Researcher: The target is bacterial 3-dehydroquinate dehydratase: MTTAPRILVINGPNLNMLGTREPEVYGYDTLDDIETRCRAVTDDAGAVLDWMQSNSEAVILDTIHQAVGNADWIVINAAALTHTSVAVRDALAMFNGGKIEVHLSNTHTREAFRQTSMISPVANGVVMGFGAMSYIMAIRGILEMARETETHG

The starting nanobody is: QVQLVESGGGLVQAGGSLRLSCAASGRSFFIFTMGWFRQAPGKEREFVAAINLLEGTTYYADSVKGRFTISRDNAKNTVYLQMNSLKPEDTAVYYCAASSTTTQPEGEFKADYWGQGTQVTVSS

The two are predicted to dock like this:
């Protein structure tokens, strides 16, 4: 019997302020609005969704360490840490499951310092520029890949 | 599987204090928030307080602000509710709850796991 994937979503610094911060860049959805949409998707598929946000790099690192053996996929919006944190990159490299980097905006349209990602070289893929839908697309992609593996295996 | 065990309930006179405890056990790798709800006879279950276990942020229902304090001891996987200046209106079964999300805006608490409850009775 095949089990649906266990998905951990990690949200980095300042994402707790979504909905009030630069809505012309990030949209009007709060982080709670995005989570609610994601849970509707995982609930319909019978998948497990764990959802965290922290402004602390150390908390994010510890969460990634805990995910080894306990989650199948990490979907991560590391926010500013995306562009700066070798530590987050190295922690993600230790995780043996799948990893998708997501962003609300297309970071290549932004300041030069946002156009480099420490995370993308260790991720399976990147989805950006679709607002809340970036998370939805990542999660639906995970669910579709799991279904295709069952069909072809 | 997560088990939540409440303790510390009982009978107390108005103006008194009680401290509730909730110990979490079992195989839970992602419990990010814990908190308390209560249900008085004939009423709907209502949110009381919650705490983010990662960063320590606390949330309170308006009816208990200034009187109740939620805290945690992560080493013991335990949260506490210190209830001061108790009123007869605080009489209820108090339920511990836990959640796999840190996103708990504006006093909402998305509980995934529930304890069995502990009775608090405040006499006038």
């Amino acid at each position: 019997m095949t089990t649906a994937p266990r998905i951990l979503v990690i949200n980095g610094p300042n994402l707790n302020m979504l909905g009030t911060r630069e809505p012309e860049v990030y949209g009007y959805d709060t982080l709670d609005d995005i989570e609610t949409r994601c849970r509707a998707v995982t609930d319909d598929a019978g998948a497990v969704l764990d959802w965290m946000q922290s402004n602390s790099e150390a908390v994010i690192l510890d969460t990634i360490h805990q995910a080894v053996g306990n989650a199948d996929w990490i979907v991560i919006n590391a926010a500013a840490l995306t562009h700066t944190s070798v530590a987050v990159r190295d922690a993600l490299a230790m995780f043996n499951g799948g990893k998708i980097e997501v962003h609300l905006s297309n970071t290549h349209t932004r300041e030069a310092f946002r156009q480099t990602s420490m995370i993308s070289p260790v991720a399976n893929g990147v989805v950006m520029g679709f607002g809340a839908m970036s998370y939805i697309m990542a999660i639906r992609g995970i669910l579709e890949m799991a279904r295709e593996t069952e069909t072809h295996g | 599987q997560v088990q939540l065990v409440e303790s510390g309930g009982g009978l107390v006179q108005a103006g008194g204090s009680l401290r509730l405890s909730c110990a979490a056990s079992g195989r839970s790798f992602f419990i990010f928030t814990m908190g308390w709800f209560r249900q008085a006879p004939g009423k709907e279950r209502e949110f009381v307080a919650a705490i983010n276990l990662l960063e320590g942020t606390t949330y309170y229902a308006d009816s208990v602000k200034g009187r109740f304090t939620i805290s945690r001891d992560n080493a013991k996987n335990t949260v506490y509710l210190q209830m001061n200046s108790l009123k007869p209106e605080d009489t209820a079964v108090y339920y511990c709850a836990a959640s796999s999300t840190t996103t708990q805006p504006e006093g909402e608490f998305k509980a995934d796991y529930w304890g069995q409850g502990t009775q608090v009775t405040v006499s006038s």

Modeller: All structures and binding changes here are computed predictions, not laboratory measurements.

Researcher: Numbering sequentially along each chain, what does S to L at position 100 do? This CDR3 serine hydrogen-bonds to the target's R39 and pairs backbone to backbone with its W51.

Modeller: The variant is predicted to bind far more weakly and has no reliable pose. Leucine cannot make the side-chain hydrogen bond and probably suits these charged surroundings poorly.

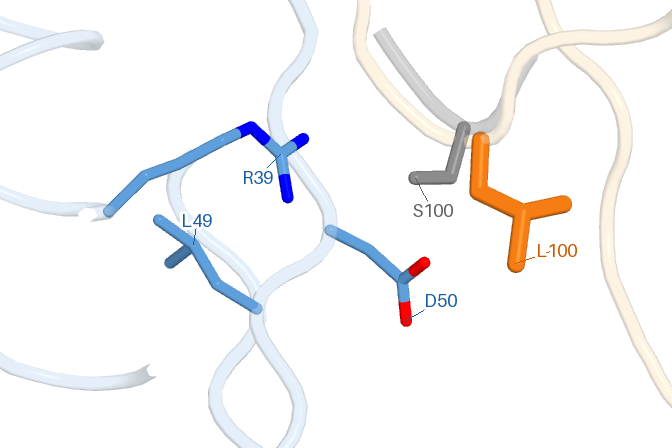
S to L at position 100, overlaid on the earlier pose near target R39, L49 and D50, with the old side chain gray, the new orange and target residues blue. Dashes in these pictures mark polar contacts in a single prediction; the text follows the consensus of the predictions, so the two can differ.

Researcher: What about F to M at position 29, L to I at 54 and P to L at 105? The old residues lie against target N70, M52 and V59, and D32, respectively.

Modeller: Predicted binding is greatly reduced. The placement is too uncertain to read contacts or blame any one mutation.

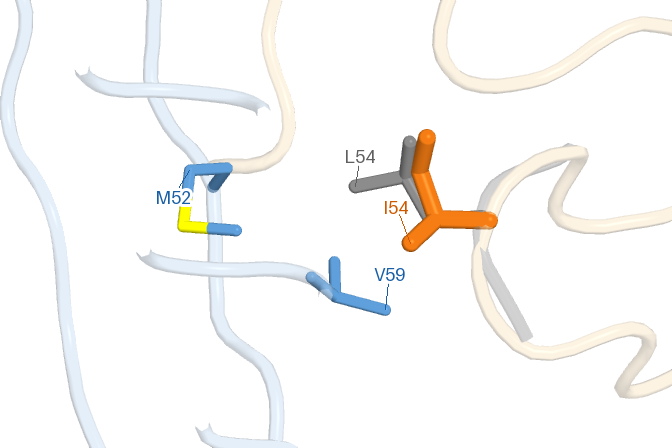
L to I at position 54, overlaid on the earlier pose beside target M52 and V59.

Researcher: And F to L at position 29, with T to L at 102? F29 touches target N70, while T102 rests on M52 and hydrogen-bonds to the backbones of W51 and Q53.

Modeller: The predicted effect is strongly negative, with no dependable pose. Leucine may fit badly against that target strand, though the mutation at 29 could also be responsible.

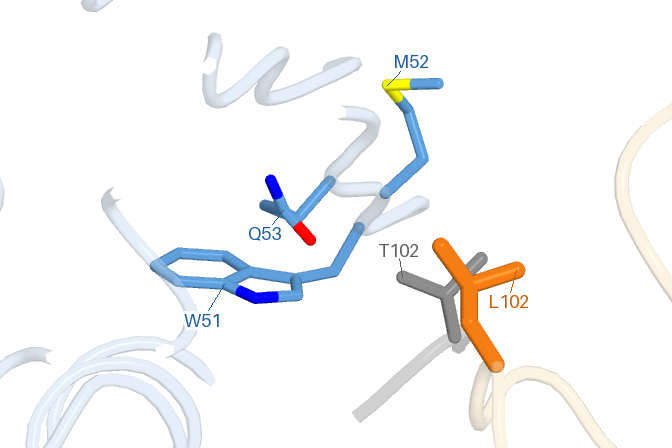
T to L at position 102, with target W51, M52 and Q53.

Researcher: What if the serine bonded to target R39 and W51 changes from S to R at position 100?

Modeller: This variant is predicted to bind far more tightly and becomes the incumbent. Arginine keeps the W51 backbone pairing and trades the R39 bond for a salt bridge with target D50, which binder F32 now also touches. Its long, positive side chain likely supplies a charge partner that serine and leucine cannot.

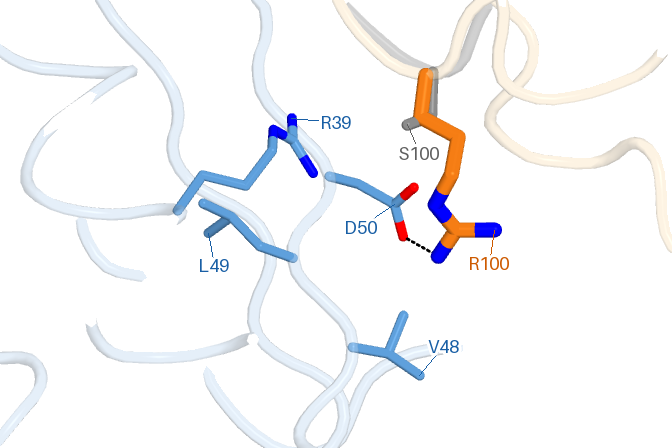
S to R at position 100, with target R39, V48, L49 and D50.

Researcher: On that background, consider F to A at position 29, T to S at 101 and K to R at 110. F29 touches target N70, T101 contacts and hydrogen-bonds to E35, and K110 forms a salt bridge with D32.

Modeller: Predicted binding is improved, and all three carry forward. A29 still touches N70, and S101 keeps the E35 bond. R110 lies along the target helix, forming a salt bridge with E35 and hydrogen bonds to T36 and the D32 backbone. Binder F32 also reaches T63. Arginine's broad charged tip may explain the gain, but its contribution isn't isolated.

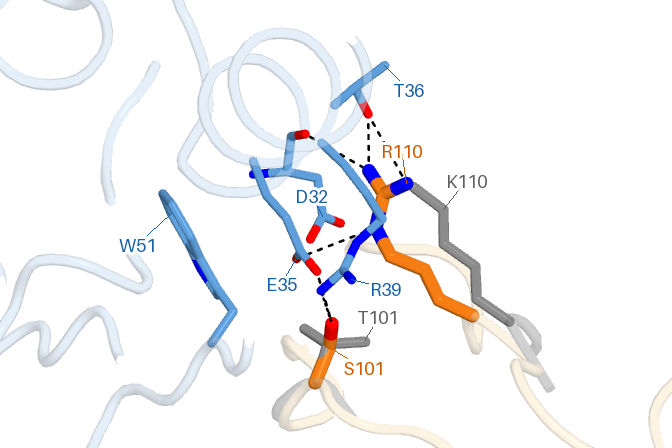
K to R at position 110 and T to S at 101, with target D32, E35, T36, R39 and W51.

Researcher: How about A to W at position 29, E to F at 55 and S to Q at 101? A29 touches target N70, while E55 and S101 hydrogen-bond to S54 and E35, respectively.

Modeller: The combination is computed to be highly unfavorable and yields no trustworthy pose. Every replacement is bulkier, and phenylalanine cannot keep the S54 bond, so crowding or lost polar contacts could be involved.

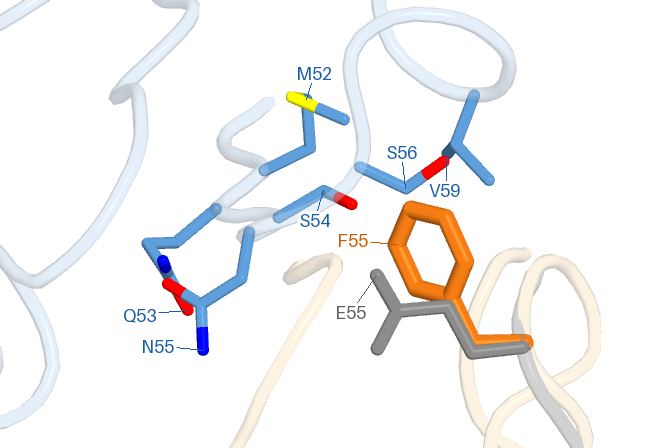
E to F at position 55, overlaid on the earlier pose near target Q53, S54, N55 and V59.

Researcher: What about T to I at position 57, a CDR2 residue with no lasting target contact?

Modeller: It is predicted to be neutral, so the incumbent stays. Isoleucine doesn't engage the target either, and a hydrogen bond gained between binder T103 and target W51 brings no evident benefit.

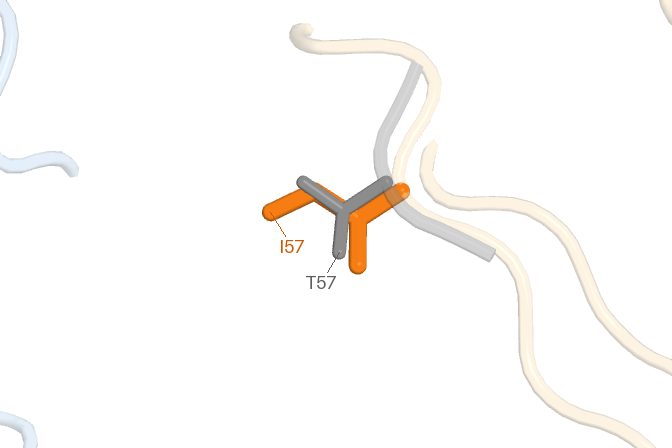
T to I at position 57, with no target residue close enough to draw.

Researcher: Take F to Y at position 32, R to H at 100 and P to N at 105. F32 sits against target L8, D50, W51, M52 and T63. R100 has its D50 salt bridge and W51 pairing, while P105 now has no stable contact.

Modeller: Predicted binding is reduced, and the incumbent stands. Y32 keeps those neighbors except T63, and N105 stays clear of the target. H100 retains the pairing but offers D50 a hydrogen bond in place of the salt bridge. Losing that charge plausibly matters, although other contacts shift too, including binder A29 leaving target N70.

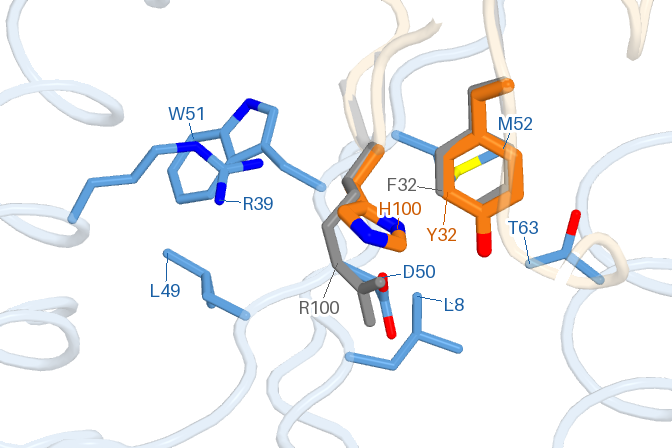
F to Y at position 32 and R to H at 100, with target L8, R39, D50, W51, M52 and T63.

Researcher: And E to R at position 106, in CDR3 but without a steady hold on the target?

Modeller: Predicted binding is essentially unchanged, so the mutation isn't kept. Binder R110 shifts toward target R39 and loses its bond to the D32 backbone, but R106 finds no partner. Positive charge apparently needs an acid within reach to help.

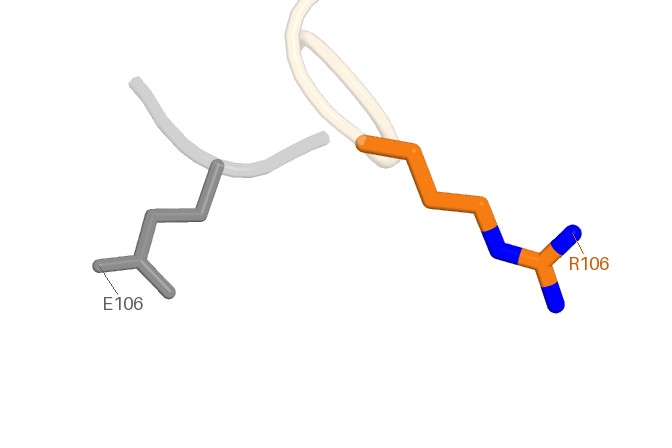
E to R at position 106, with the old binder overlaid on the new pose and no target residue near enough to draw.

Researcher: What happens with E to F at position 55, R to G at 100 and T to S at 102? E55 bonds to target S54, R100 to D50 and W51, and T102 lies along W51 to Q53.

Modeller: The variant is predicted to bind much more weakly. G100 keeps the backbone pairing and S102 keeps threonine's contacts, but the D50 salt bridge is gone. F55 leans on Q53 and gives up the S54 bond, while binder F32 loses L8, D50 and T63. Backbone pairing seems insufficient without the surrounding side-chain contacts.

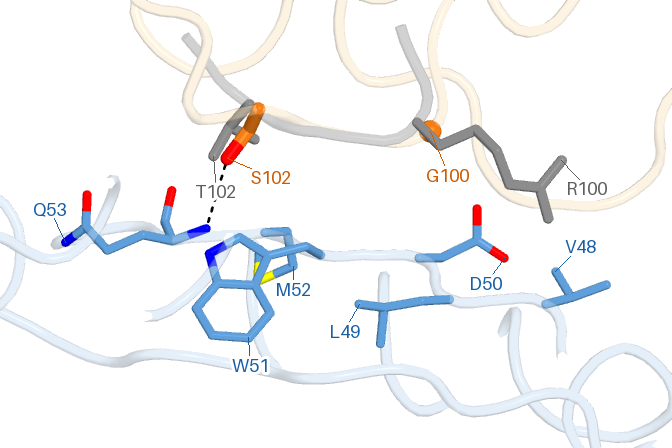
T to S at position 102 and R to G at 100, with target D50, W51, M52 and Q53.

Researcher: Consider F to R at position 32, G to L at 107 and R to K at 110. F32 covers the patch around target L8 and M52, G107 has no regular contact, and R110 holds D32, E35 and T36.

Modeller: These are predicted to be strongly deleterious together, leaving no credible pose. A charge on that largely nonpolar patch is a likely cost, though replacing glycine could also distort CDR3, and lysine offers fewer hydrogen bonds.

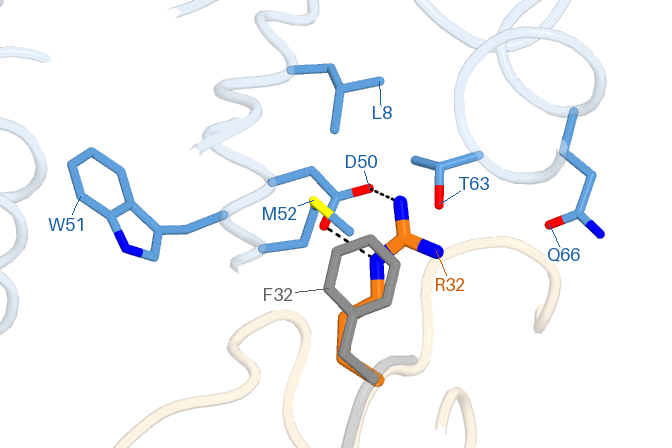
F to R at position 32, with target L8, D50, W51, M52, T63 and Q66.

Researcher: What about S to D at position 101 alone, where serine hydrogen-bonds to target E35?

Modeller: Predicted binding falls sharply, and the pose becomes uncertain. Aspartate would put a negative charge beside E35, probably turning a hydrogen bond into repulsion.

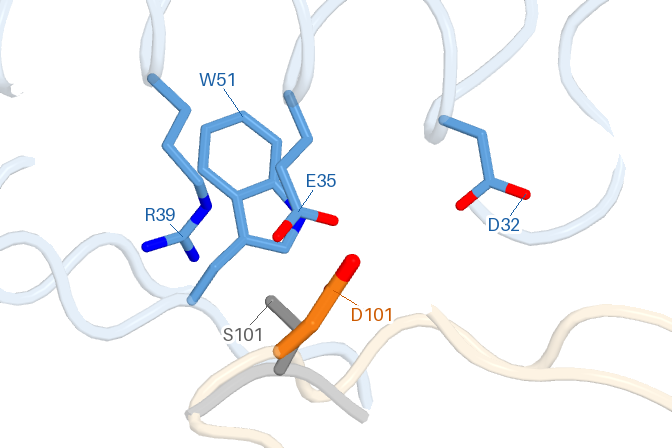
S to D at position 101, overlaid on the earlier pose near target D32, E35, R39 and W51.

Researcher: And F to L at position 30, with F to V at 32? In CDR1, F30 contacts target L8, D50, Q66, A67 and N70, while F32 covers the adjoining patch around M52.

Modeller: The predicted effect is negative and large, with no convincing placement. Both replacements remain hydrophobic, which suggests that the size or flat shape of at least one ring matters.

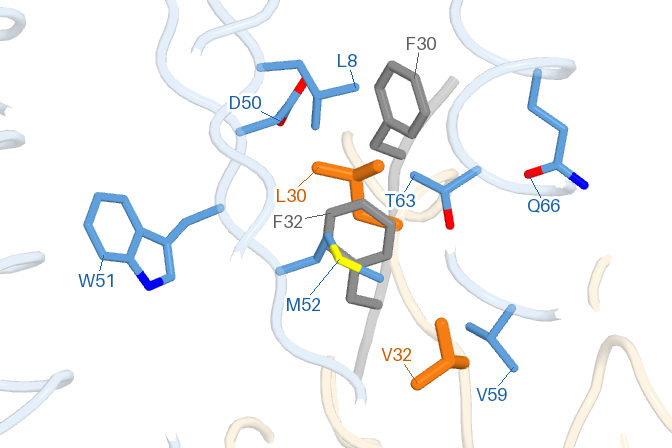
F to L at position 30 and F to V at 32, with target L8, D50, W51, M52, T63 and Q66.

Researcher: What about T to V at position 33 and F to S at 109? Neither old residue consistently touches the target.

Modeller: The pair is computed to be favorable and joins the incumbent. Neither new residue makes steady contact, but binder Q104 gains a hydrogen bond to target D32, while F32 loses T63. CDR3 may settle differently, though the contacts don't clearly explain the gain.

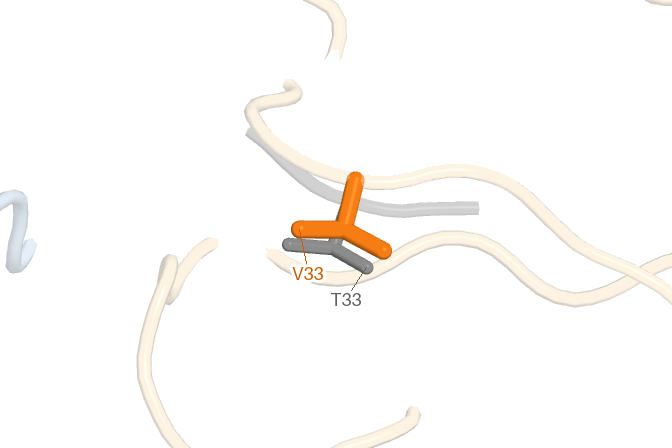
T to V at position 33, with no target residue close enough to draw.

Researcher: And S to A at position 101, where the hydroxyl bonds to target E35?

Modeller: The variant is predicted to bind more weakly and isn't kept. Alanine touches E35 without hydrogen-bonding, and binder Q104 and R110 lose their bonds to target D32. The hydroxyl probably helps position this stretch of CDR3.

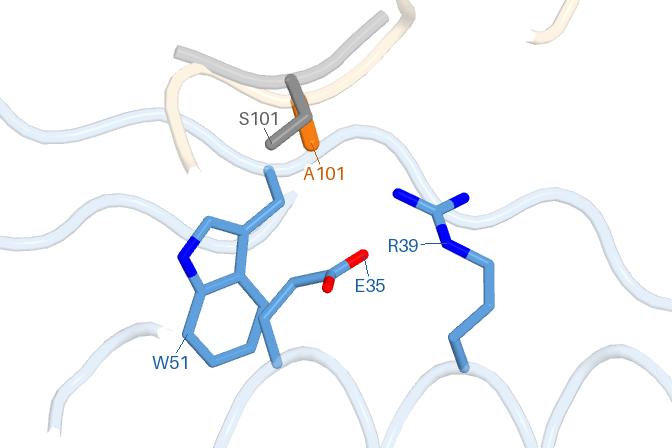
S to A at position 101, with target E35, R39 and W51.

Researcher: Which design comes out best overall?

Modeller: The incumbent with A29, V33, R100, S101, S109 and R110. It has a confidently modelled interface and is predicted to bind far more tightly than the start: QVQLVESGGGLVQAGGSLRLSCAASGRSAFIFVMGWFRQAPGKEREFVAAINLLEGTTYYADSVKGRFTISRDNAKNTVYLQMNSLKPEDTAVYYCAASRSTTQPEGESRADYWGQGTQVTVSS

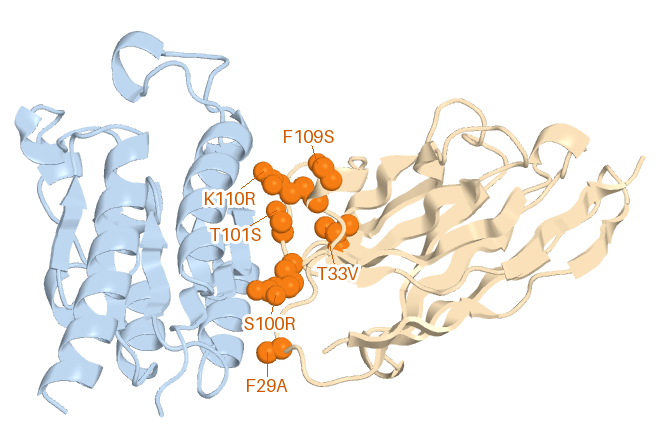
The final complex, with the target pale blue, the binder pale orange and side chains that differ from the start as orange spheres.

Researcher: What does this target want from a binder?

Modeller: The predictions favor CDR3 backbone pairing with target W51 through positions 100 and 102, with arginine at 100 reaching D50. The acidic helix bearing target D32 and E35 suits a small hydroxyl side chain at 101, with polar support from T103, Q104 and R110.

The favored design also keeps phenylalanines at 30 and 32 around target L8, L54 against M52 and V59, and E55 bonded to S54, while alanine suffices at 29. Evidence for these choices, and for R110, comes from combined mutations.

The predictions argue against leucine at 100, an acid or a missing hydroxyl at 101, and shrinking both CDR1 rings together.